Antibody Fv design against a putative transcriptional regulator from Verrucomicrobiota

Target sequence: MIPVSHHSAELTAEEAGADDADAGKEAVLGVHEQEIVAIFVQLTQALGAPRSLGEIYGLLFASPVPLSAQDITGRLKISKGSVSQGLRFLRTWGAIKPVVIMGDRREFFEPVVELRQLVSGFIRERIQPELETWKARADALGNSDFAGMAPDEAQREIMENRVSKLQTWPKRAMTVLPIVARLLG

Starting Fv, with heavy (HC) and light (LC) chains each numbered sequentially: VH: QVQLVQSGAEVKKPGASVKVSCRASGYTFTNYEMSWVRQAPGQGLEWMGWINPKKGYTDYSQKLQGRVTMTTDTSTNTVYMELRTLQSDDTAVYYCARVQVSFSPIGFIDNMDVWGQGTTVTVSS VL: DVVMTQSPLSLPVTLGQPASISCRSSQSLEDDNGNSYLNWFQQGPGQSPRRLIYKASNRASGVPDRFSGSGSGTDFTLKISRVEAEDVGVYYCMQSLEEPRTFGGGTKVEIK

Here is the predicted structure of the unmutated complex.
Amino acid sequence: MIPVSHHSAELTAEEAGADDADAGKEAVLGVHEQEIVAIFVQLTQALGAPRSLGEIYGLLFASPVPLSAQDITGRLKISKGSVSQGLRFLRTWGAIKPVVIMGDRREFFEPVVELRQLVSGFIRERIQPELETWKARADALGNSDFAGMAPDEAQREIMENRVSKLQTWPKRAMTVLPIVARLLG
Amino acid sequence: QVQLVQSGAEVKKPGASVKVSCRASGYTFTNYEMSWVRQAPGQGLEWMGWINPKKGYTDYSQKLQGRVTMTTDTSTNTVYMELRTLQSDDTAVYYCARVQVSFSPIGFIDNMDVWGQGTTVTVSS
Amino acid sequence: DVVMTQSPLSLPVTLGQPASISCRSSQSLEDDNGNSYLNWFQQGPGQSPRRLIYKASNRASGVPDRFSGSGSGTDFTLKISRVEAEDVGVYYCMQSLEEPRTFGGGTKVEIK
């Protein structure tokens, strides 16, 4: 195989080599793998997550076989730290699951590719905590003197109604979102 | 106020098992993970593993794999840690610790932020 | 496993003076965004550990500003700008980059 342009962080398949011993990896992602990874990076960035989560999940999605943390680190050219933390979070989210391979003590991973499970995991781990925080803050506001500070009764009624909506909307979302997630599939 | 209250001290013989409980209060139990850490007399801290109470996922240190089991009871907001085939070097104070696990666009959040009072387990013949 | 090495093992200090504790990891604790997954805990006599610092330099809520963490990669330092009597106890670093989580051996801080 061809070593490479060694003067940048980017790697290419067109590198030509010295005759050194245990050189690093050469070309690590094919065109289809690159495109799949790019799709998931865009999605994870839209969801407010680190780019590495999209990179790791995308590689696993593109792979027909389970991969170890070492495989992922080598293929993606991102730090061990990013891979380790990303795998932990993807497992907690329910987006990947561990696989045991007989005769290999390393932990391997495969993607969860069922949309219902992915969306349910995202709702549970990212959205529901935010809705709970919203509800707690709205309840605190409802227990305060906020509406009582209004200069007249008409404004007080408006303010009370607005706080009531803040208290109600997260409750409705908590009820509806799991139902919507179950319909995906 | 977030609080973790552990079960009382235990004295065991070699070969026995111990099951330590950790009851959580003051927060949404299933939104946080729970880690267990032990400390032998006069020694430092040793991580044992963790459990996700919502899904029941566990991860144990390799040293203890096969001897430790962590479980939860979400109806009582309690995590249990059972250590089997006890030996004298399992004598330690066992702590539960709550872990917030989350992320942001630039990185990950992993905070072992609240600890239980500890449970002394003594293994002696 | 990532090995965490603390120094010194024992640190006698004078009230009101600064103190410094070192922690070194056997491998980098850094991710691609420059975060270092290094934590500091304090364990007072007869007490449970409490969190002081996370991600190398972030002070936990309720921790006095005389505590500060620094370092990246493999070398980390906890500093106490002016030691107070309540600061006695054993200080531990811990890496949270990968499992198993591993602690340093501890540094006992005591008033001389």

All structures and binding effects here are predicted by computation, not measured in a laboratory.

Q: What does LC Q27->D do to the binder's predicted affinity for the target?

A: Nothing meaningful; predicted affinity holds steady, and the starting design remains the parent, the best design so far. LC Q27, in CDR-L1, only grazes target K80. The shorter aspartate makes no lasting contact, so its charge apparently goes unused.

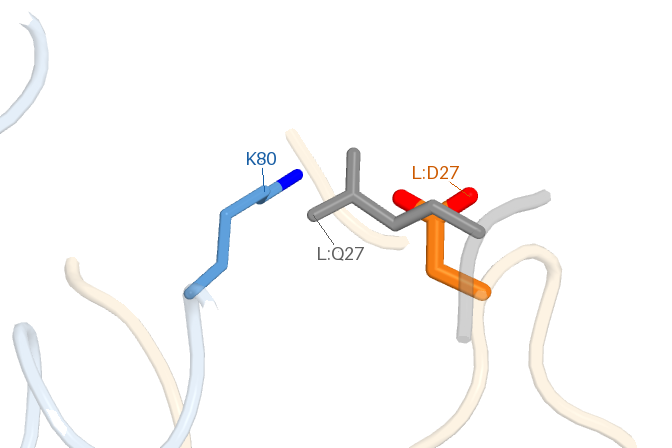
LC Q27->D near target K80, with the old side chain gray, the new one orange and target residues blue. Dashes in these pictures mark polar contacts in a single prediction; the text counts only contacts that most of the models share.

Q: How would you describe the predicted impact of LC E98->M on binding?

A: Positive, most likely, and this becomes the parent. The CDR-L3 glutamate hardly reaches target K80 and S84, whereas methionine rests against both. A flexible nonpolar chain probably suits the hydrocarbon stem of that lysine.

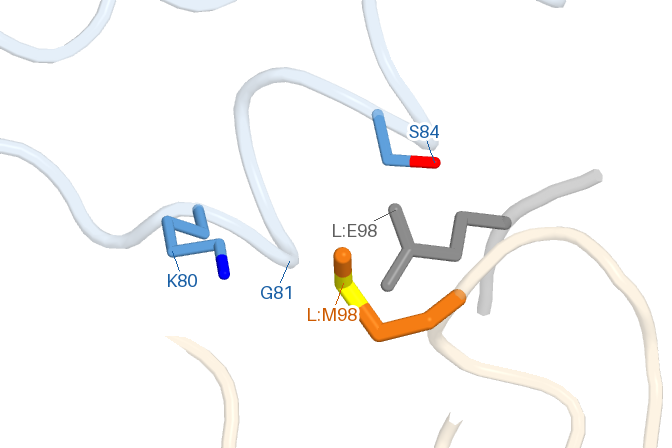
LC E98->M with target K80, G81 and S84.

Q: Is HC N31->W + HC F103->D predicted to give the target a stronger partner than the parent?

A: No, a weaker one is predicted, so the parent stays. In CDR-H1, tryptophan lies against target Q128, P129 and E132 but gives up the asparagine's hydrogen bond to E132. HC F103, in CDR-H3, covers target G48, A49, P50, L53, F89 and R126; aspartate merely brushes target E130, and the pose shifts. A charge on that largely nonpolar patch is a plausible cause, though the two replacements are not tested separately.

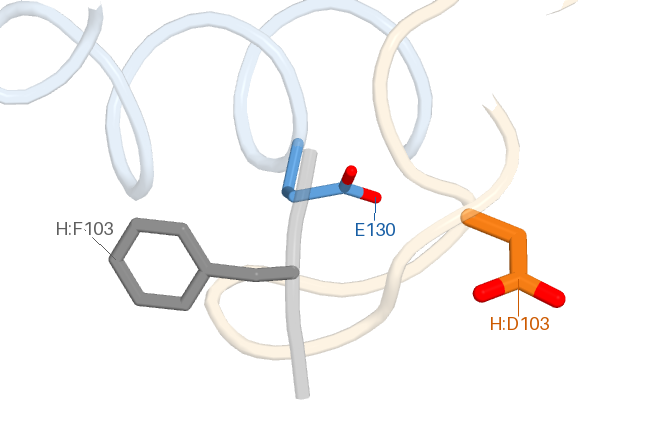
HC F103->D and target E130, with the old binder laid onto the new pose.

Q: How would HC W50->D + HC T58->A change the modelled interaction with the target?

A: It would weaken it greatly in the model, and the pair is dropped. Both sit in CDR-H2. Aspartate turns the tryptophan's faint contact with target R88 into a salt bridge, while alanine loses a marginal contact with target R91. HC K54 and HC Y57 also lose contacts. Perhaps the large ring supports the surrounding loops in a way a salt bridge cannot replace.

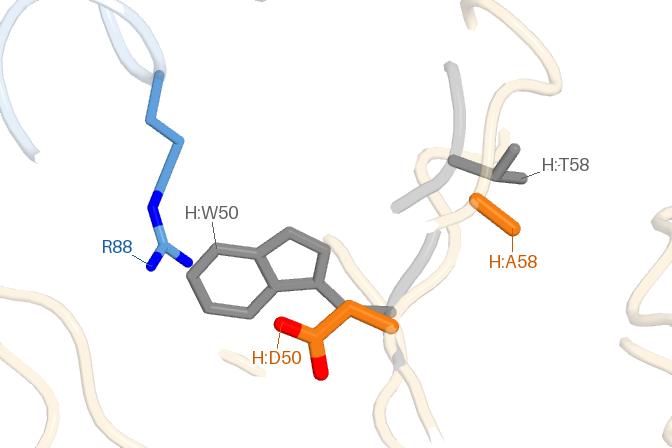
HC W50->D + HC T58->A with target R88.

Q: What does LC M98->W do to predicted affinity?

A: It lowers the predicted affinity sharply, so methionine stays. In the parent, this CDR-L3 residue fits against target K80 and S84; with tryptophan, the complex cannot be modelled reliably. The site may accept a slender, flexible chain but lack room for a rigid double ring.

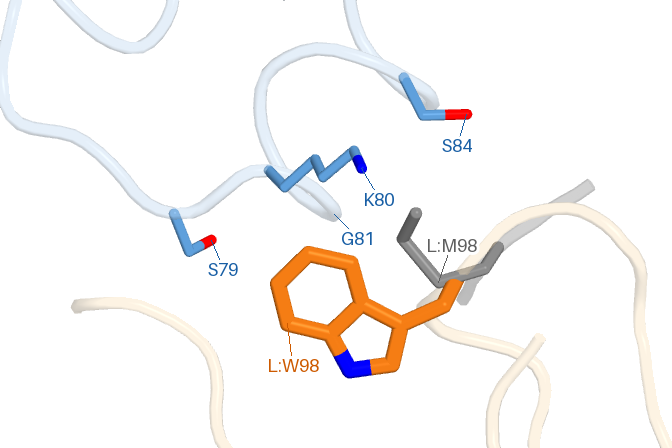
LC M98->W with target S79, K80, G81 and S84.

Q: How would you describe the expected impact of LC N33->D on binding?

A: Negligible, most likely, and the parent is unchanged. This CDR-L1 asparagine has no stable target contact, and aspartate only skims target P50. Contacts elsewhere come and go, apparently to no net effect.

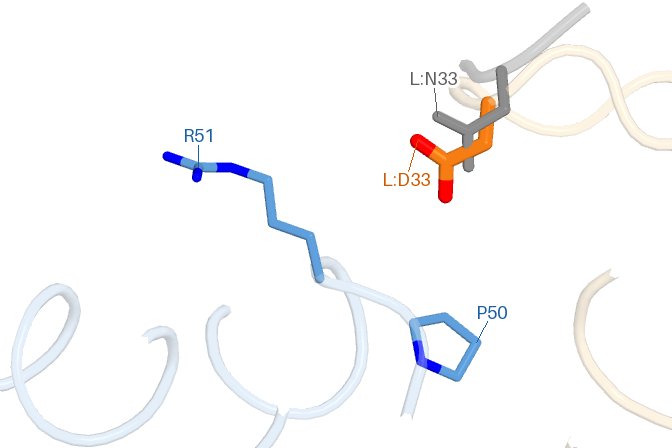
LC N33->D with target P50 and R51.

Q: Does HC F108->L + LC D32->I give the target a stronger predicted partner?

A: No, a far weaker one is predicted, and neither is kept. HC F108, in CDR-H3, presses against target P50, L53, Q85 and F89. LC D32, in CDR-L1, hydrogen-bonds to target S82 and the S79 backbone. Leucine offers less surface, and isoleucine's side chain cannot hydrogen-bond. Either could matter, but the variant has no trustworthy pose to show which.

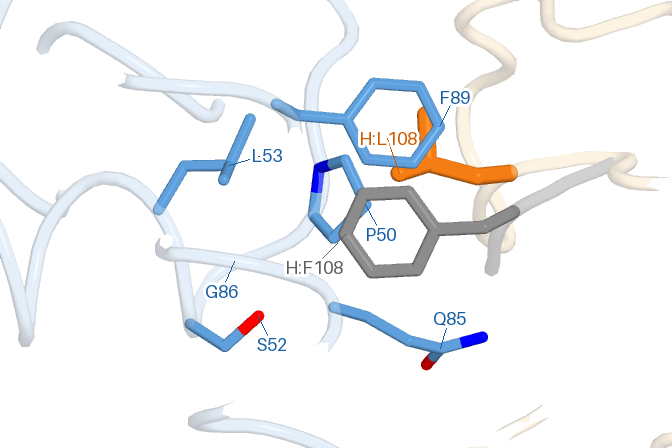
HC F108->L with target P50, S52, L53, Q85, G86 and F89, the variant laid onto the earlier design's pose.

Q: How would HC F103->I + LC D32->E change the predicted interaction?

A: It is expected to weaken it, so the parent stands. In CDR-H3, isoleucine keeps part of the nonpolar patch and reaches target W93, but loses target G48, L53 and a backbone hydrogen bond to R126. In CDR-L1, glutamate still bonds to target S79 and S82, yet brings its charge near target E55. Poorer coverage, repulsion or both may be responsible.

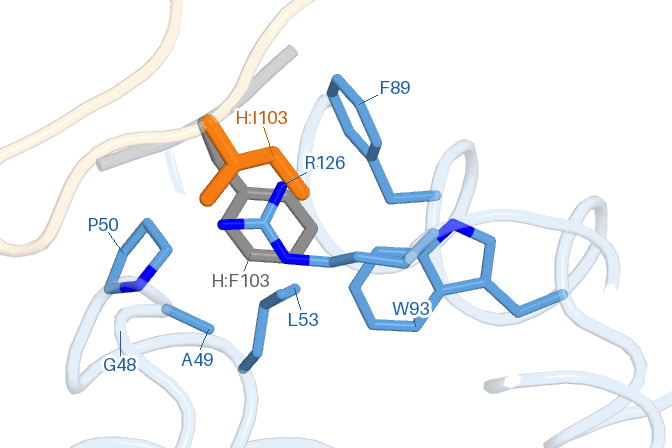
HC F103->I with target G48, A49, P50, L53, F89, W93 and R126.

Q: What does HC W50->Y + LC R101->E do to computed affinity?

A: It lowers the computed affinity greatly, and the pair is discarded. Tyrosine in CDR-H2 makes fuller contact with target R88 than tryptophan does, and glutamate in CDR-L3 turns a like-charge encounter with that arginine into a salt bridge. These contacts look favorable and do not explain the result. As in trial 4, losing HC W50 may disturb the binder's own structure.

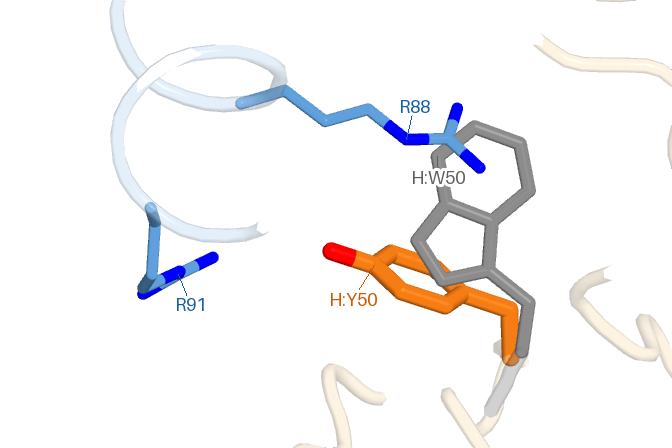
HC W50->Y with target R88 and R91.

Q: How would you describe the modelled impact of HC K55->F + HC V101->Y on binding?

A: Positive, most likely, and both pass into the new parent. In CDR-H2, a lysine close to positive target R124 gives way to a ring lying on target G94. In CDR-H3, valine touches only target F89, while tyrosine also meets target T92 and R88, hydrogen-bonding to the latter. HC N31 moves from target P129 and E132 to R124. Less repulsion and broader packing could both contribute.

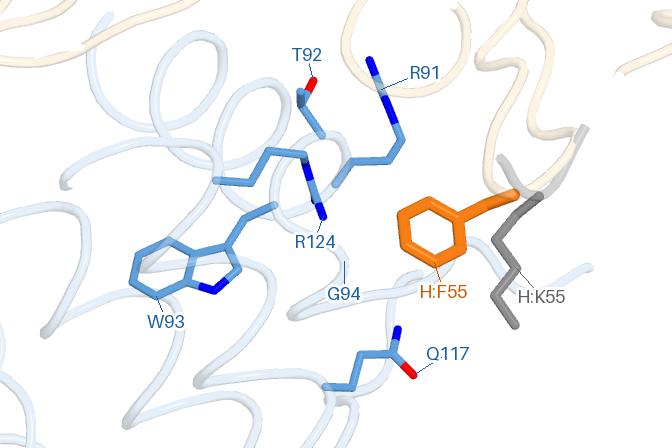
HC K55->F with target R91, T92, W93, G94, Q117 and R124, the old binder laid onto the new pose.

Q: Would HC N52->D + LC R101->L be expected to give the target a stronger partner?

A: No, a weaker one is expected, and the parent remains. CDR-H2 position 52 only grazes target R91 and T92 either way. Leucine in CDR-L3 removes the like charge beside target R88, but also the arginine's packing there. LC E99 loses its salt bridge to target R88, although HC D59 gains one to target R91. Taken with trial 9, this suggests LC R101 may help organize its neighbors despite its charge.

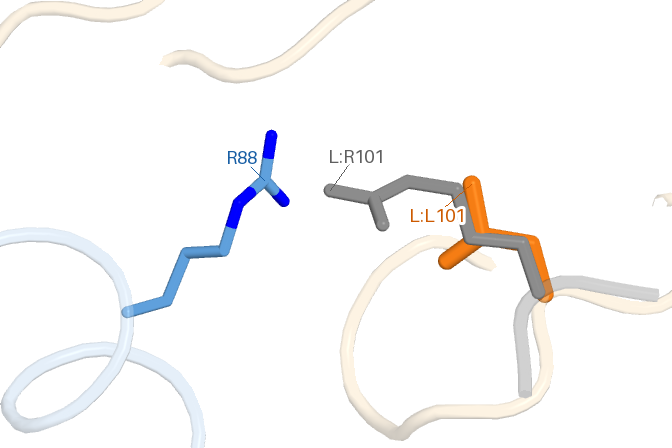
LC R101->L with target R88.

Q: How would HC Y101->W + HC P105->L change the computed interaction?

A: It likely wouldn't change it, by this prediction, so neither CDR-H3 replacement is adopted. Tryptophan still lies on target R88 and F89 but loses the tyrosine's hydrogen bond and its contact with target T92. Leucine keeps the proline's contact with target G48, adds target Q45, and forms a backbone hydrogen bond to G48 that proline, lacking an amide hydrogen, could not donate. Gain and loss may cancel.

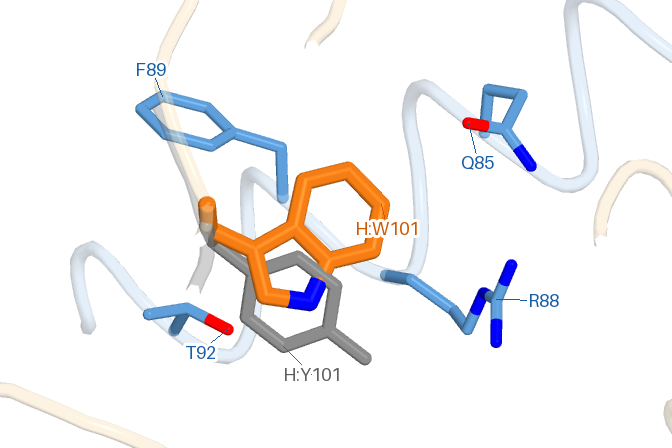
HC Y101->W with target Q85, R88, F89 and T92.

Q: What does LC L97->I + LC E99->D do to expected affinity?

A: Nothing meaningful; predicted affinity stays level, and the parent is retained. Both CDR-L3 replacements are conservative. Isoleucine keeps the contact with target G81 and the backbone hydrogen bond to target S84, though not the one to Q85. Aspartate preserves the salt bridge to target R88, suggesting that charge matters more than length here.

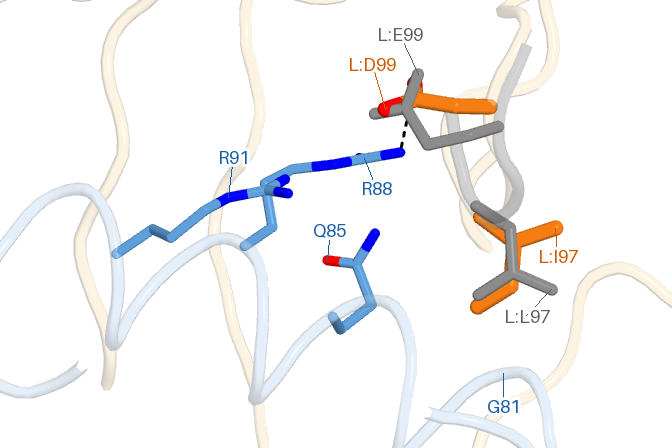
LC L97->I + LC E99->D with target G81, Q85, R88 and R91.

Q: How would you describe the computed impact of HC S104->D + LC Y37->F on binding?

A: Negative, most likely, so both are set aside. Serine or aspartate at this CDR-H3 position makes only glancing contact around target G48 and P50, and either CDR-L1 ring rests on target Q85. HC F103 loses target G48, and LC R101 no longer leans on target R88. A charge beside the nonpolar patch might be costly, but the contacts offer little explanation.

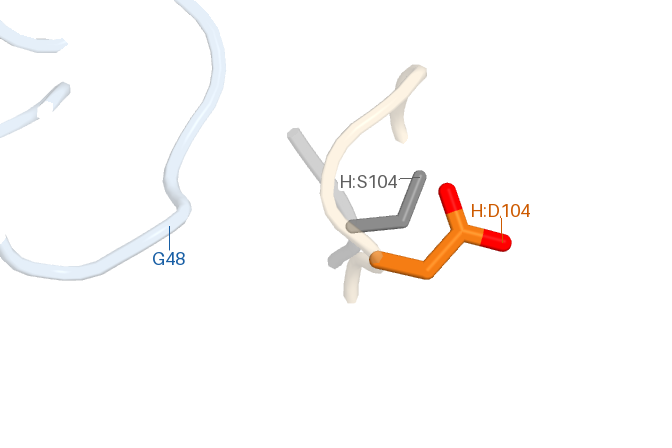
HC S104->D with target G48.

Q: Does the model make HC Y57->N + LC D32->T a stronger partner for the target than the parent?

A: No, it predicts a much weaker one, and the parent carries on. HC Y57, in CDR-H2, lies against target R91, K97 and P98, while LC D32, in CDR-L1, hydrogen-bonds to target S79 and S82. Asparagine lacks the ring's surface and threonine lacks the carboxylate. No dependable pose emerges, so the cause remains uncertain.

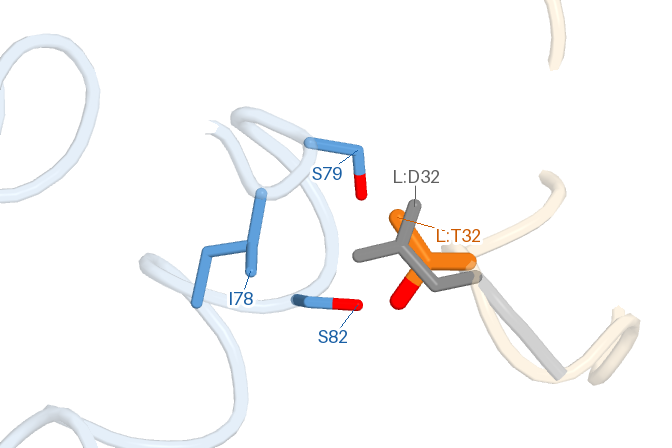
LC D32->T with target I78, S79 and S82, the variant laid onto the earlier design's pose.

Q: How would HC F103->I + LC L97->Y change the expected interaction?

A: It would weaken it in the prediction, and neither is kept. Isoleucine in CDR-H3 again loses target G48, though here it gains a backbone hydrogen bond to target R126. Tyrosine in CDR-L3 still touches target G81 but loses the backbone bonds to target S84 and Q85, and neighboring LC contacts slip too. Since isoleucine is tolerated at LC 97 in trial 13, the bulkier ring may displace the loop, though the HC replacement could also contribute.

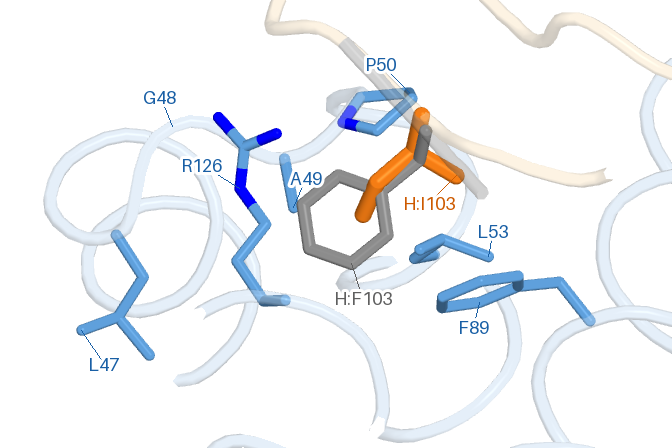
HC F103->I with target L47, G48, A49, P50, L53, F89 and R126.

Q: What does HC K54->R + HC D110->E do to modelled affinity?

A: It raises the modelled affinity, and both are carried forward. In CDR-H2, arginine lies against target R124 just as lysine does, like charge included. In CDR-H3, glutamate gives up the aspartate's salt bridge to target R88 and makes no lasting contact. Arginines can stack despite their charge, but the contacts do not account for this gain.

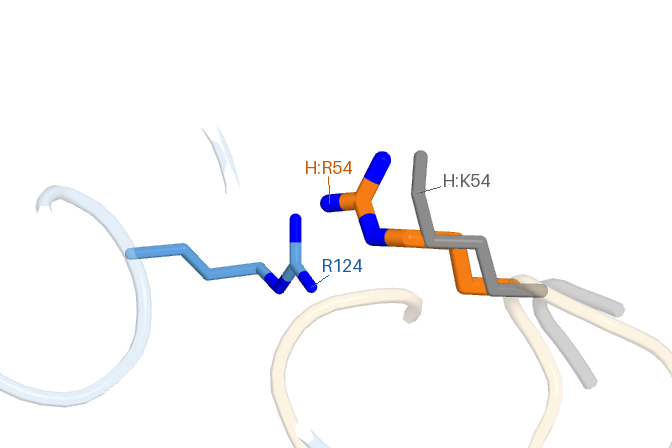
HC K54->R with target R124.

The best design overall combines LC E98->M + HC K55->F + HC V101->Y + HC K54->R + HC D110->E. It is predicted to bind far better than the start, with moderate confidence in its modelled interface.

Final sequence: VH: QVQLVQSGAEVKKPGASVKVSCRASGYTFTNYEMSWVRQAPGQGLEWMGWINPRFGYTDYSQKLQGRVTMTTDTSTNTVYMELRTLQSDDTAVYYCARVQYSFSPIGFIENMDVWGQGTTVTVSS VL: DVVMTQSPLSLPVTLGQPASISCRSSQSLEDDNGNSYLNWFQQGPGQSPRRLIYKASNRASGVPDRFSGSGSGTDFTLKISRVEAEDVGVYYCMQSLMEPRTFGGGTKVEIK

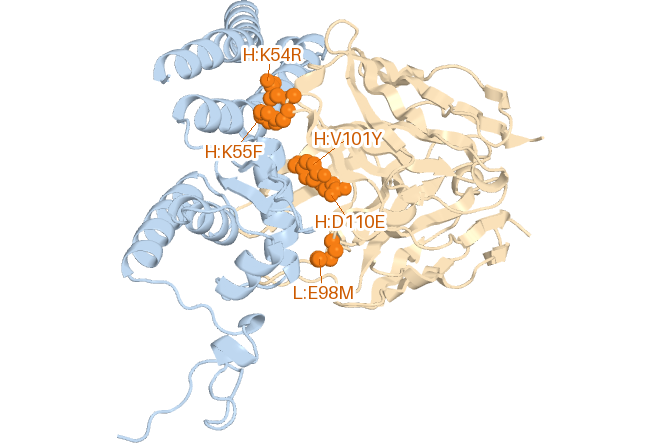
The whole final complex, with the target pale blue, the binder pale orange and side chains that differ from the start as orange spheres.

The predictions favor aromatic coverage of the target's nonpolar surface: phenylalanines at HC 103 and 108 around target P50 and F89, tyrosine at HC 101 across target R88, F89 and T92, and HC F55 and HC Y57 along target W93, G94, K97 and P98. On the light chain, they favor aspartate at LC 32 for target S79 and S82, an aliphatic residue at LC 97 with its backbone bonded to target S84, and flexible methionine at LC 98 against target K80 and S84.

Target R88 pairs with acids at HC 33 and LC 99, but further salt bridges to it bring no evident predicted benefit. The models favor keeping HC W50 and LC R101, and accept HC R54 beside target R124 despite the like charge. They argue against bulky rings at LC 97 and 98, smaller residues in place of HC F103 or HC F108, and acids at HC 103 and 104. Most of these preferences come from paired replacements, so each position's individual share remains uncertain.